Biochemist: The target is a CBS domain containing protein from Halobacteria, possibly just one domain of it. Its sequence is: MSIGKLGPENVVTTSPDSDLEEATQTLEDENVGALVVTEDDEPVGMLTDRDAALAIHDHDDVGSLSVEEIMAEEPATIHADDDPLAISEAIAEHNVRRFPIVDDDGELAGIATLDDLIATIGEELDNVADTIEAQSPDYSP

The starting design is a helical minibinder of 85 residues: SSNRERRRRLFREAAENLVEDVFEILEIIRRGDRSYTKKELLNEADSAFDEGIRALSKITGVSEEEIGRRLKRIRDLIKNLIESL

What is the site like?

Structural biologist: It lies toward the target's C-terminal end, on helices and adjoining loops that mix hydrophobic and polar residues. Every structure and binding outcome here is a computed prediction, with no experimental measurement behind it. Each trial is compared with the working design, meaning the best so far.

Biochemist: Do E to T at position 66 and I to Y at position 78 improve predicted recognition of the target?

Structural biologist: No, it worsens. Both sit in the binder's third helix. Neither the start nor this variant can be placed reliably on the target, so contacts offer no explanation.

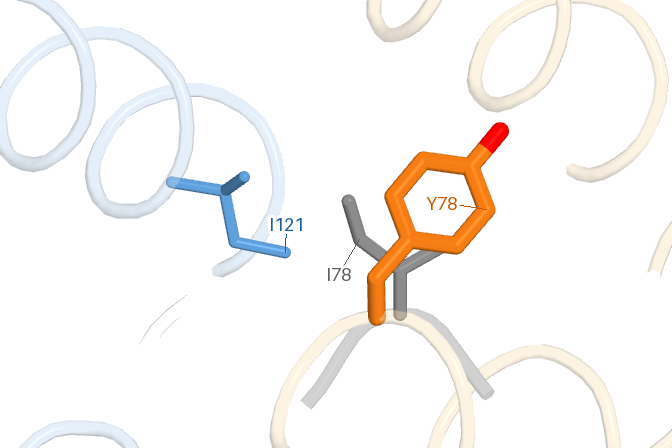
I to Y at position 78, with the old side chain gray, the new one orange and target I121 blue. Dashes in these pictures mark polar contacts in a single prediction; a bond that most other predictions lack is treated as absent in the text.

Biochemist: Is I to R at position 74 an upgrade or a downgrade?

Structural biologist: A predicted downgrade. A branched hydrophobic side chain in the third helix becomes long and charged, and the binder's placement stays uncertain.

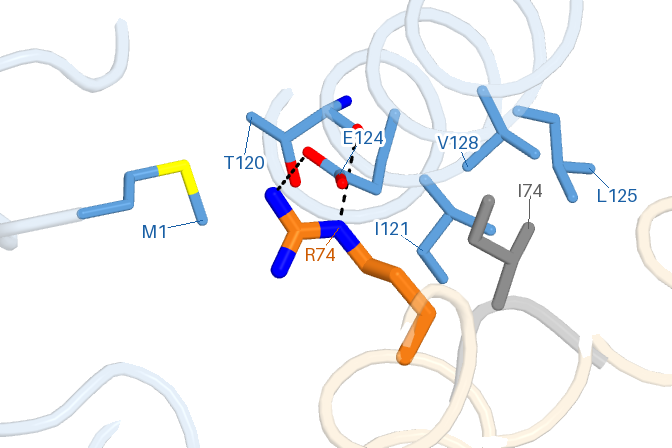
I to R at position 74, with target I121, E124 and L125.

Biochemist: With I to W at position 74 instead, would binding get stronger?

Structural biologist: No, it is expected to weaken. Tryptophan is still hydrophobic but much bulkier; without a dependable pose, I cannot say whether size is responsible.

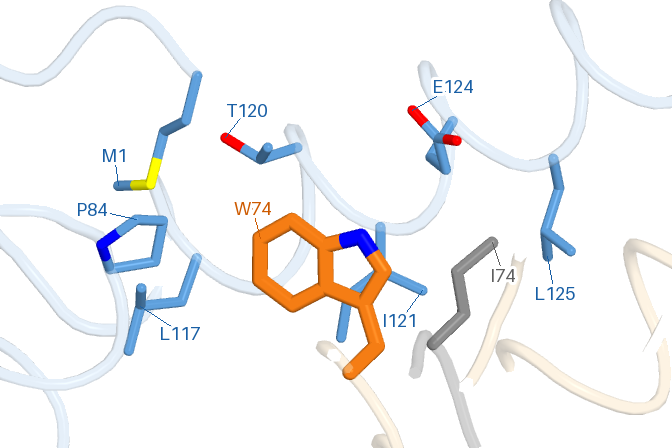
I to W at position 74, with target L117, I121, E124 and L125.

Biochemist: What do F to N at position 23 and L to F at position 81 do to predicted affinity?

Structural biologist: They lower it. The first helix loses an aromatic ring and the third gains one. The docking is unresolved, and their effects cannot be separated.

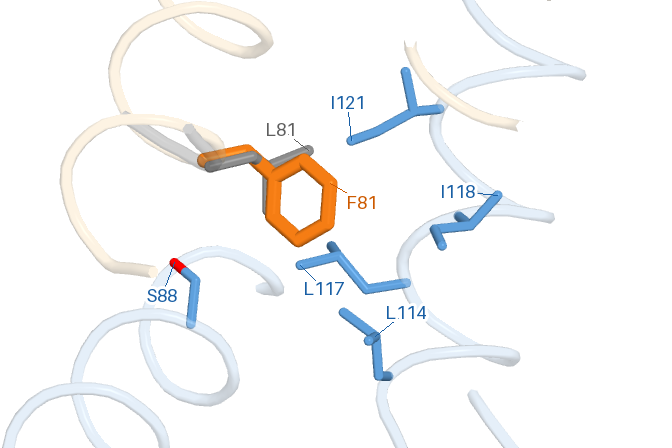
L to F at position 81, with target L114 and L117 and the old binder laid onto the new pose.

Biochemist: Does L to Y at position 81 improve recognition?

Structural biologist: No, predicted recognition worsens. This puts a hydroxyl-bearing ring near the binder's C-terminus, with no trustworthy contacts to interpret.

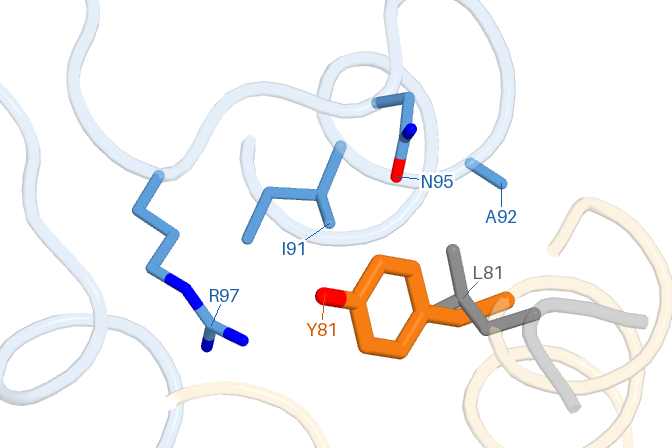
L to Y at position 81, with target I91, A92 and R97 and the old binder overlaid on the new pose.

Biochemist: Is E to S at position 66 with I to R at position 74 a step up or down?

Structural biologist: Down, in the prediction. Arginine at 74 fares worse than the start with or without the serine, and neither version docks convincingly.

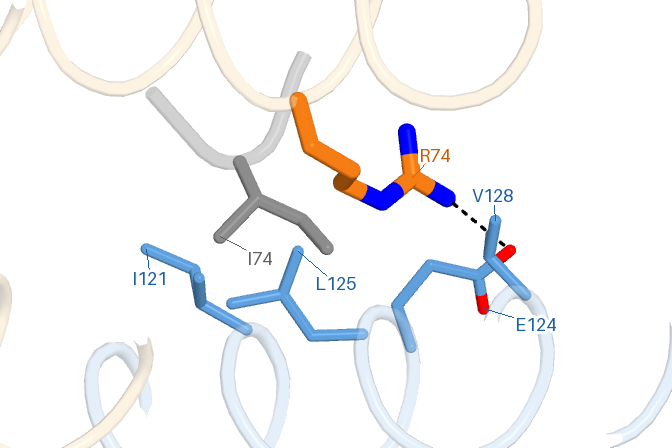
I to R at position 74, with target E124, L125 and V128.

Biochemist: Would I to Y at position 78 alone strengthen binding?

Structural biologist: No, modelled binding weakens. The tyrosine is thus unfavorable even without the substitution at 66, though the uncertain pose leaves the reason open.

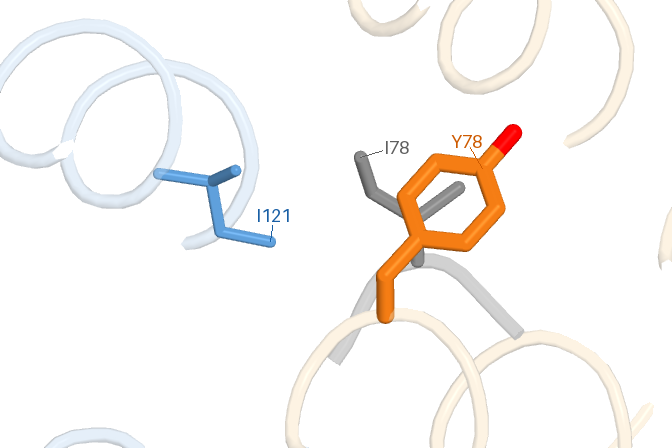
I to Y at position 78, with target I121.

Biochemist: What does L to Q at position 26 do to affinity?

Structural biologist: It lowers predicted affinity. A polar amide replaces a hydrophobic group in the first helix, and again there is no settled interface to examine.

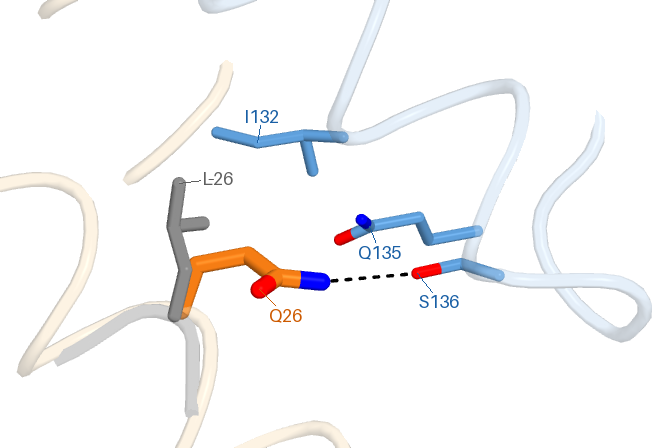
L to Q at position 26, with target I132, Q135 and S136 and the old binder laid onto the new pose.

Biochemist: Does V to K at position 19 confer better recognition?

Structural biologist: Yes, predicted recognition improves greatly. With valine the binder had no reliable placement. Now K19, in its first helix, lies against target G122 and L125 and forms a salt bridge with target D126. Lysine plausibly suits this spot because its hydrocarbon stem covers nonpolar surface while its charged tip reaches an acid, which valine cannot do. This becomes the working design.

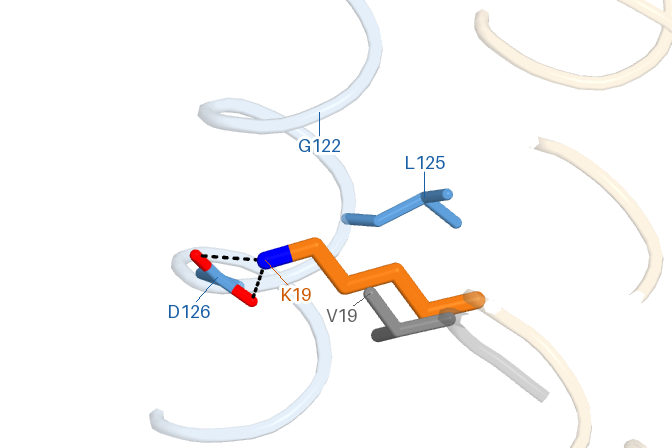
V to K at position 19, with target G122, L125 and D126.

Biochemist: Is L to F at position 18 an upgrade or a downgrade?

Structural biologist: Neither; the prediction is a sideways move. Binder L18, in the first helix, has no consistent target contact, whereas the phenylalanine reaches target L125. Binder V62 also picks up target I132. Extra contact does not necessarily bring a benefit, and the leucine stays.

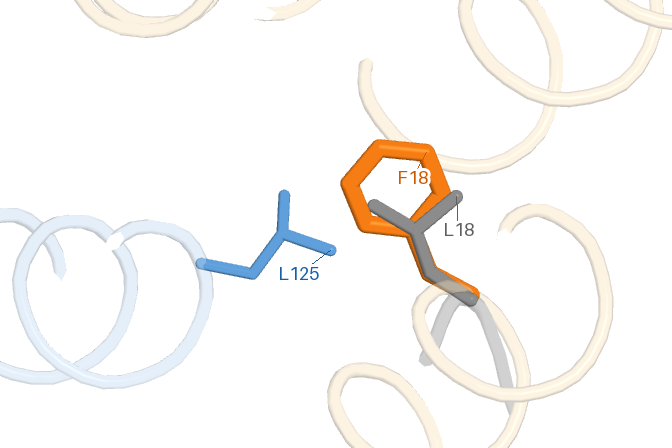
L to F at position 18, with target L125.

Biochemist: If the binder carried R to M at position 30 and L to F at position 81, would it bind more strongly?

Structural biologist: No, it is predicted to bind more weakly. Binder R30, in the first helix, makes a backbone hydrogen bond to target R97 and rests on target I118. Methionine touches target L114 and I118 but lacks that bond. At 81, leucine meets target S88 and L117, while phenylalanine meets I91, L114 and L117. The lost hydrogen bond may outweigh the new hydrophobic contact, or the ring may fit poorly. Neither substitution is kept.

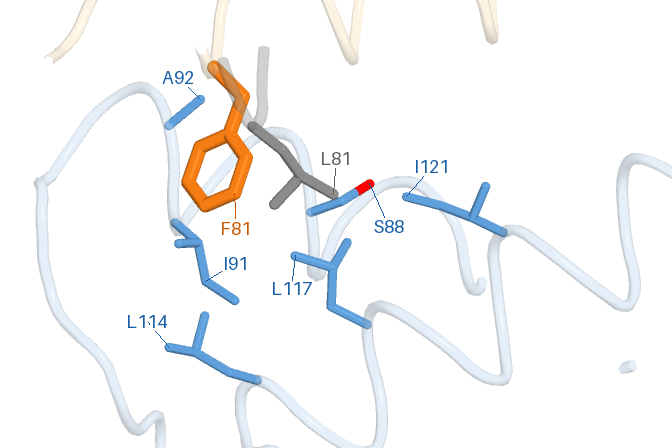
L to F at position 81, with target S88, I91, L114 and L117.

Biochemist: What does I to L at position 74 do to affinity?

Structural biologist: Nothing meaningful; computed affinity holds steady. Both side chains lie against target E124 and L125, and leucine adds I121. Since arginine and tryptophan fared worse in the starting design, a medium aliphatic residue seems to suit this position. Isoleucine stays.

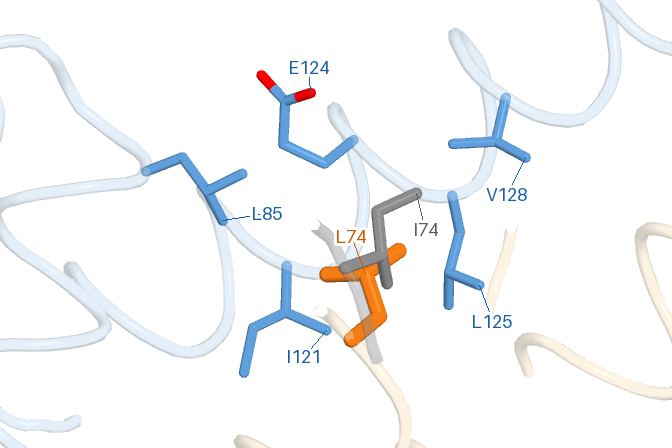
I to L at position 74, with target I121, E124 and L125.

Biochemist: Do R to H at position 30 and L to A at position 77 improve recognition?

Structural biologist: Yes, predicted recognition improves. Histidine keeps arginine's backbone hydrogen bond to target R97 and its contact with I118, and adds packing against target L114 and a hydrogen bond to D115. In the third helix, binder L77 touched target P84, L85, S88, L117 and I121, whereas alanine only grazes L85 and S88.

Histidine may offer the packing of methionine while also satisfying polar partners, and alanine may relieve crowding. Neither can be credited alone, and both enter the working design.

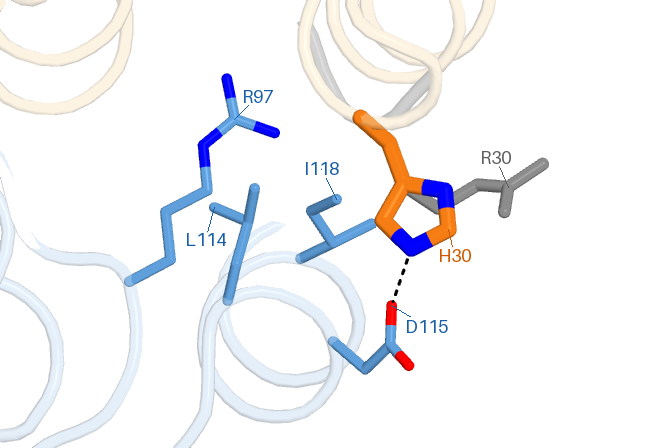
R to H at position 30, with target R97, L114, D115 and I118.

Biochemist: Is F to Y at position 11 a step up or down?

Structural biologist: Neither, as modelled. Either ring, on the first helix, sits against target A129, I132 and E133. Tyrosine adds a hydrogen bond to the backbone of target A129, which may only repay the cost of taking its hydroxyl out of water. Phenylalanine remains.

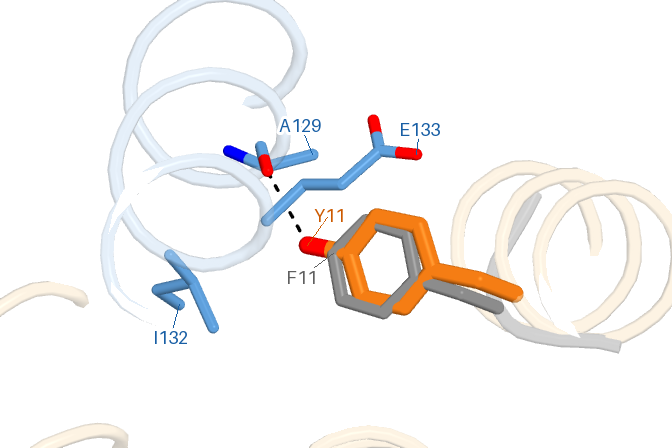
F to Y at position 11, with target A129, I132 and E133.

Biochemist: Would R to Y at position 8 plus R to Y at position 73 strengthen binding?

Structural biologist: No, predicted binding weakens sharply. Binder R8, in the first helix, forms a salt bridge with target E133; binder R73, in the third, forms one with target D83 and touches L85. Both bridges disappear. Binder Y8 meets target I132 instead, while binder Y73 lies against target P84 and E124 and hydrogen bonds to T120 and E124.

The pose also shifts: binder K19 loses its packing against target G122 and L125, and binder I29 its backbone hydrogen bond to target R97. The charge pairs may help hold the binder in register, though their separate roles are unknown. Both arginines stay.

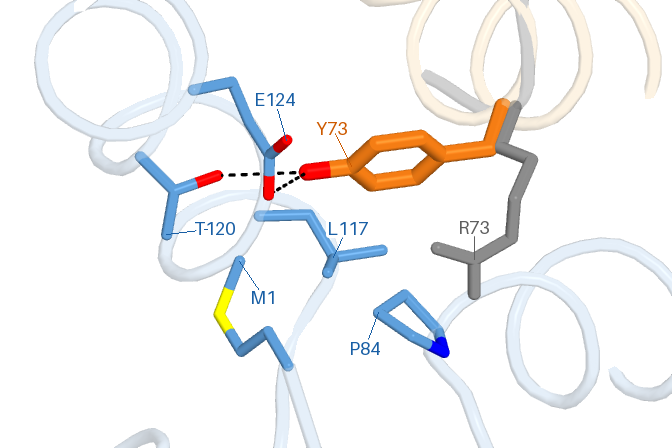
R to Y at position 73, with target P84, T120 and E124 and the old binder overlaid on the new pose.

Biochemist: What does G to E at position 32 do to affinity?

Structural biologist: It raises predicted affinity. The glycine, in a binder loop, makes no lasting target contact. Glutamate lies against target R97 and forms a salt bridge with it, probably reinforcing the nearby backbone hydrogen bonds. Binder V62 also gains contact with target I132, but that happened without benefit in the position 18 trial, so the charge pair is the likelier cause. The glutamate is carried forward.

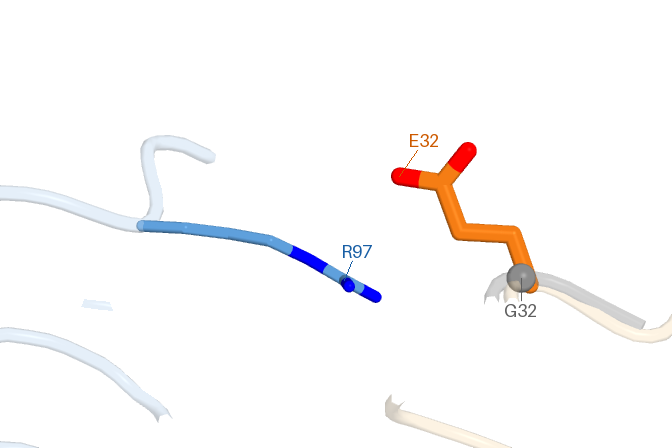
G to E at position 32, with target R97.

Biochemist: Does L to F at position 26 improve recognition?

Structural biologist: No, predicted recognition becomes far worse. Leucine nestles against target I118 and I121, and phenylalanine reaches L114 as well. But binder H30 loses its backbone hydrogen bond to target R97 and its contact with I118. Farther away, binder N3 leaves target P141, while binder R7 gains a salt bridge with target D138. The larger ring seems to displace its neighbor at 30, and leucine is retained.

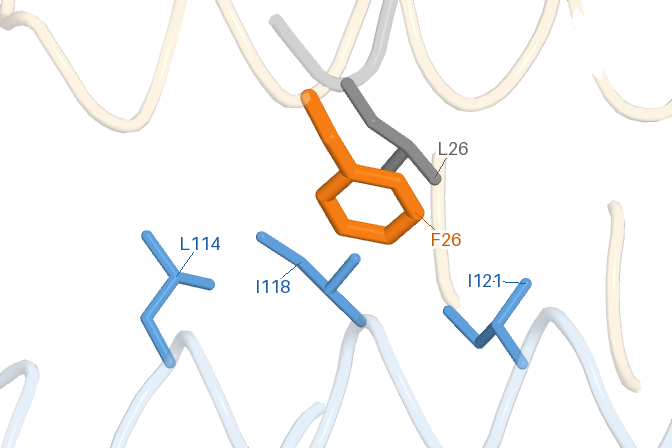
L to F at position 26, with target L114, I118 and I121.

Biochemist: Which design is best overall?

Structural biologist: The one carrying V to K at position 19, R to H at position 30, G to E at position 32 and L to A at position 77. It is predicted to bind far better than the start, with a confidently modelled interface. Its sequence is: SSNRERRRRLFREAAENLKEDVFEILEIIHREDRSYTKKELLNEADSAFDEGIRALSKITGVSEEEIGRRLKRIRDAIKNLIESL

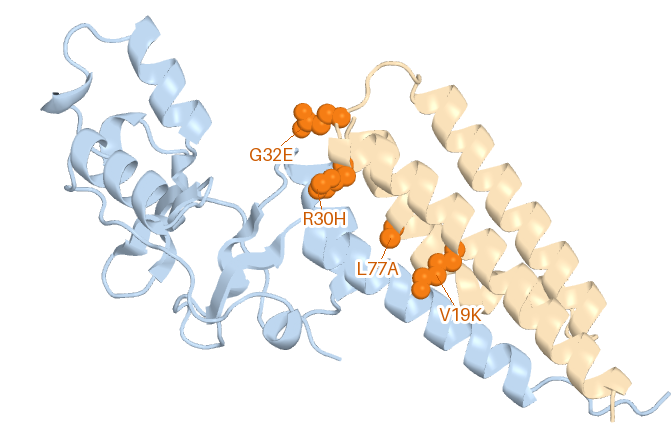
The whole final complex, with the target pale blue, the binder pale orange and side chains that differ from the start as orange spheres.

Biochemist: What does this target want from a binder?

Structural biologist: The predictions favor a hydrophobic center bordered by matched charges. Binder V22, F23, L26, I74 and L81 cover the target's nonpolar stretch from L114 to L125, while binder F11, V62 and I67 gather around target I132. Positive binder side chains meet the target's acids: above all K19 with D126, but also R4 with D138, R8 with E133, R12 with D130 and E133, and R73 with D83. The target's basic R97 takes an acid at binder position 32 and backbone hydrogen bonds from positions 29 and 30. Histidine at 30 is favored in combination with a small alanine at 77.

The predictions also favor keeping moderate aliphatic side chains at binder positions 26, 74, 78 and 81. Every variant with an aromatic ring at one of them fares worse, as do those with glutamine at 26 or arginine at 74. They argue against trading the arginines at 8 and 73 together for tyrosines, and against gaining packing at the expense of the backbone hydrogen bonds to target R97.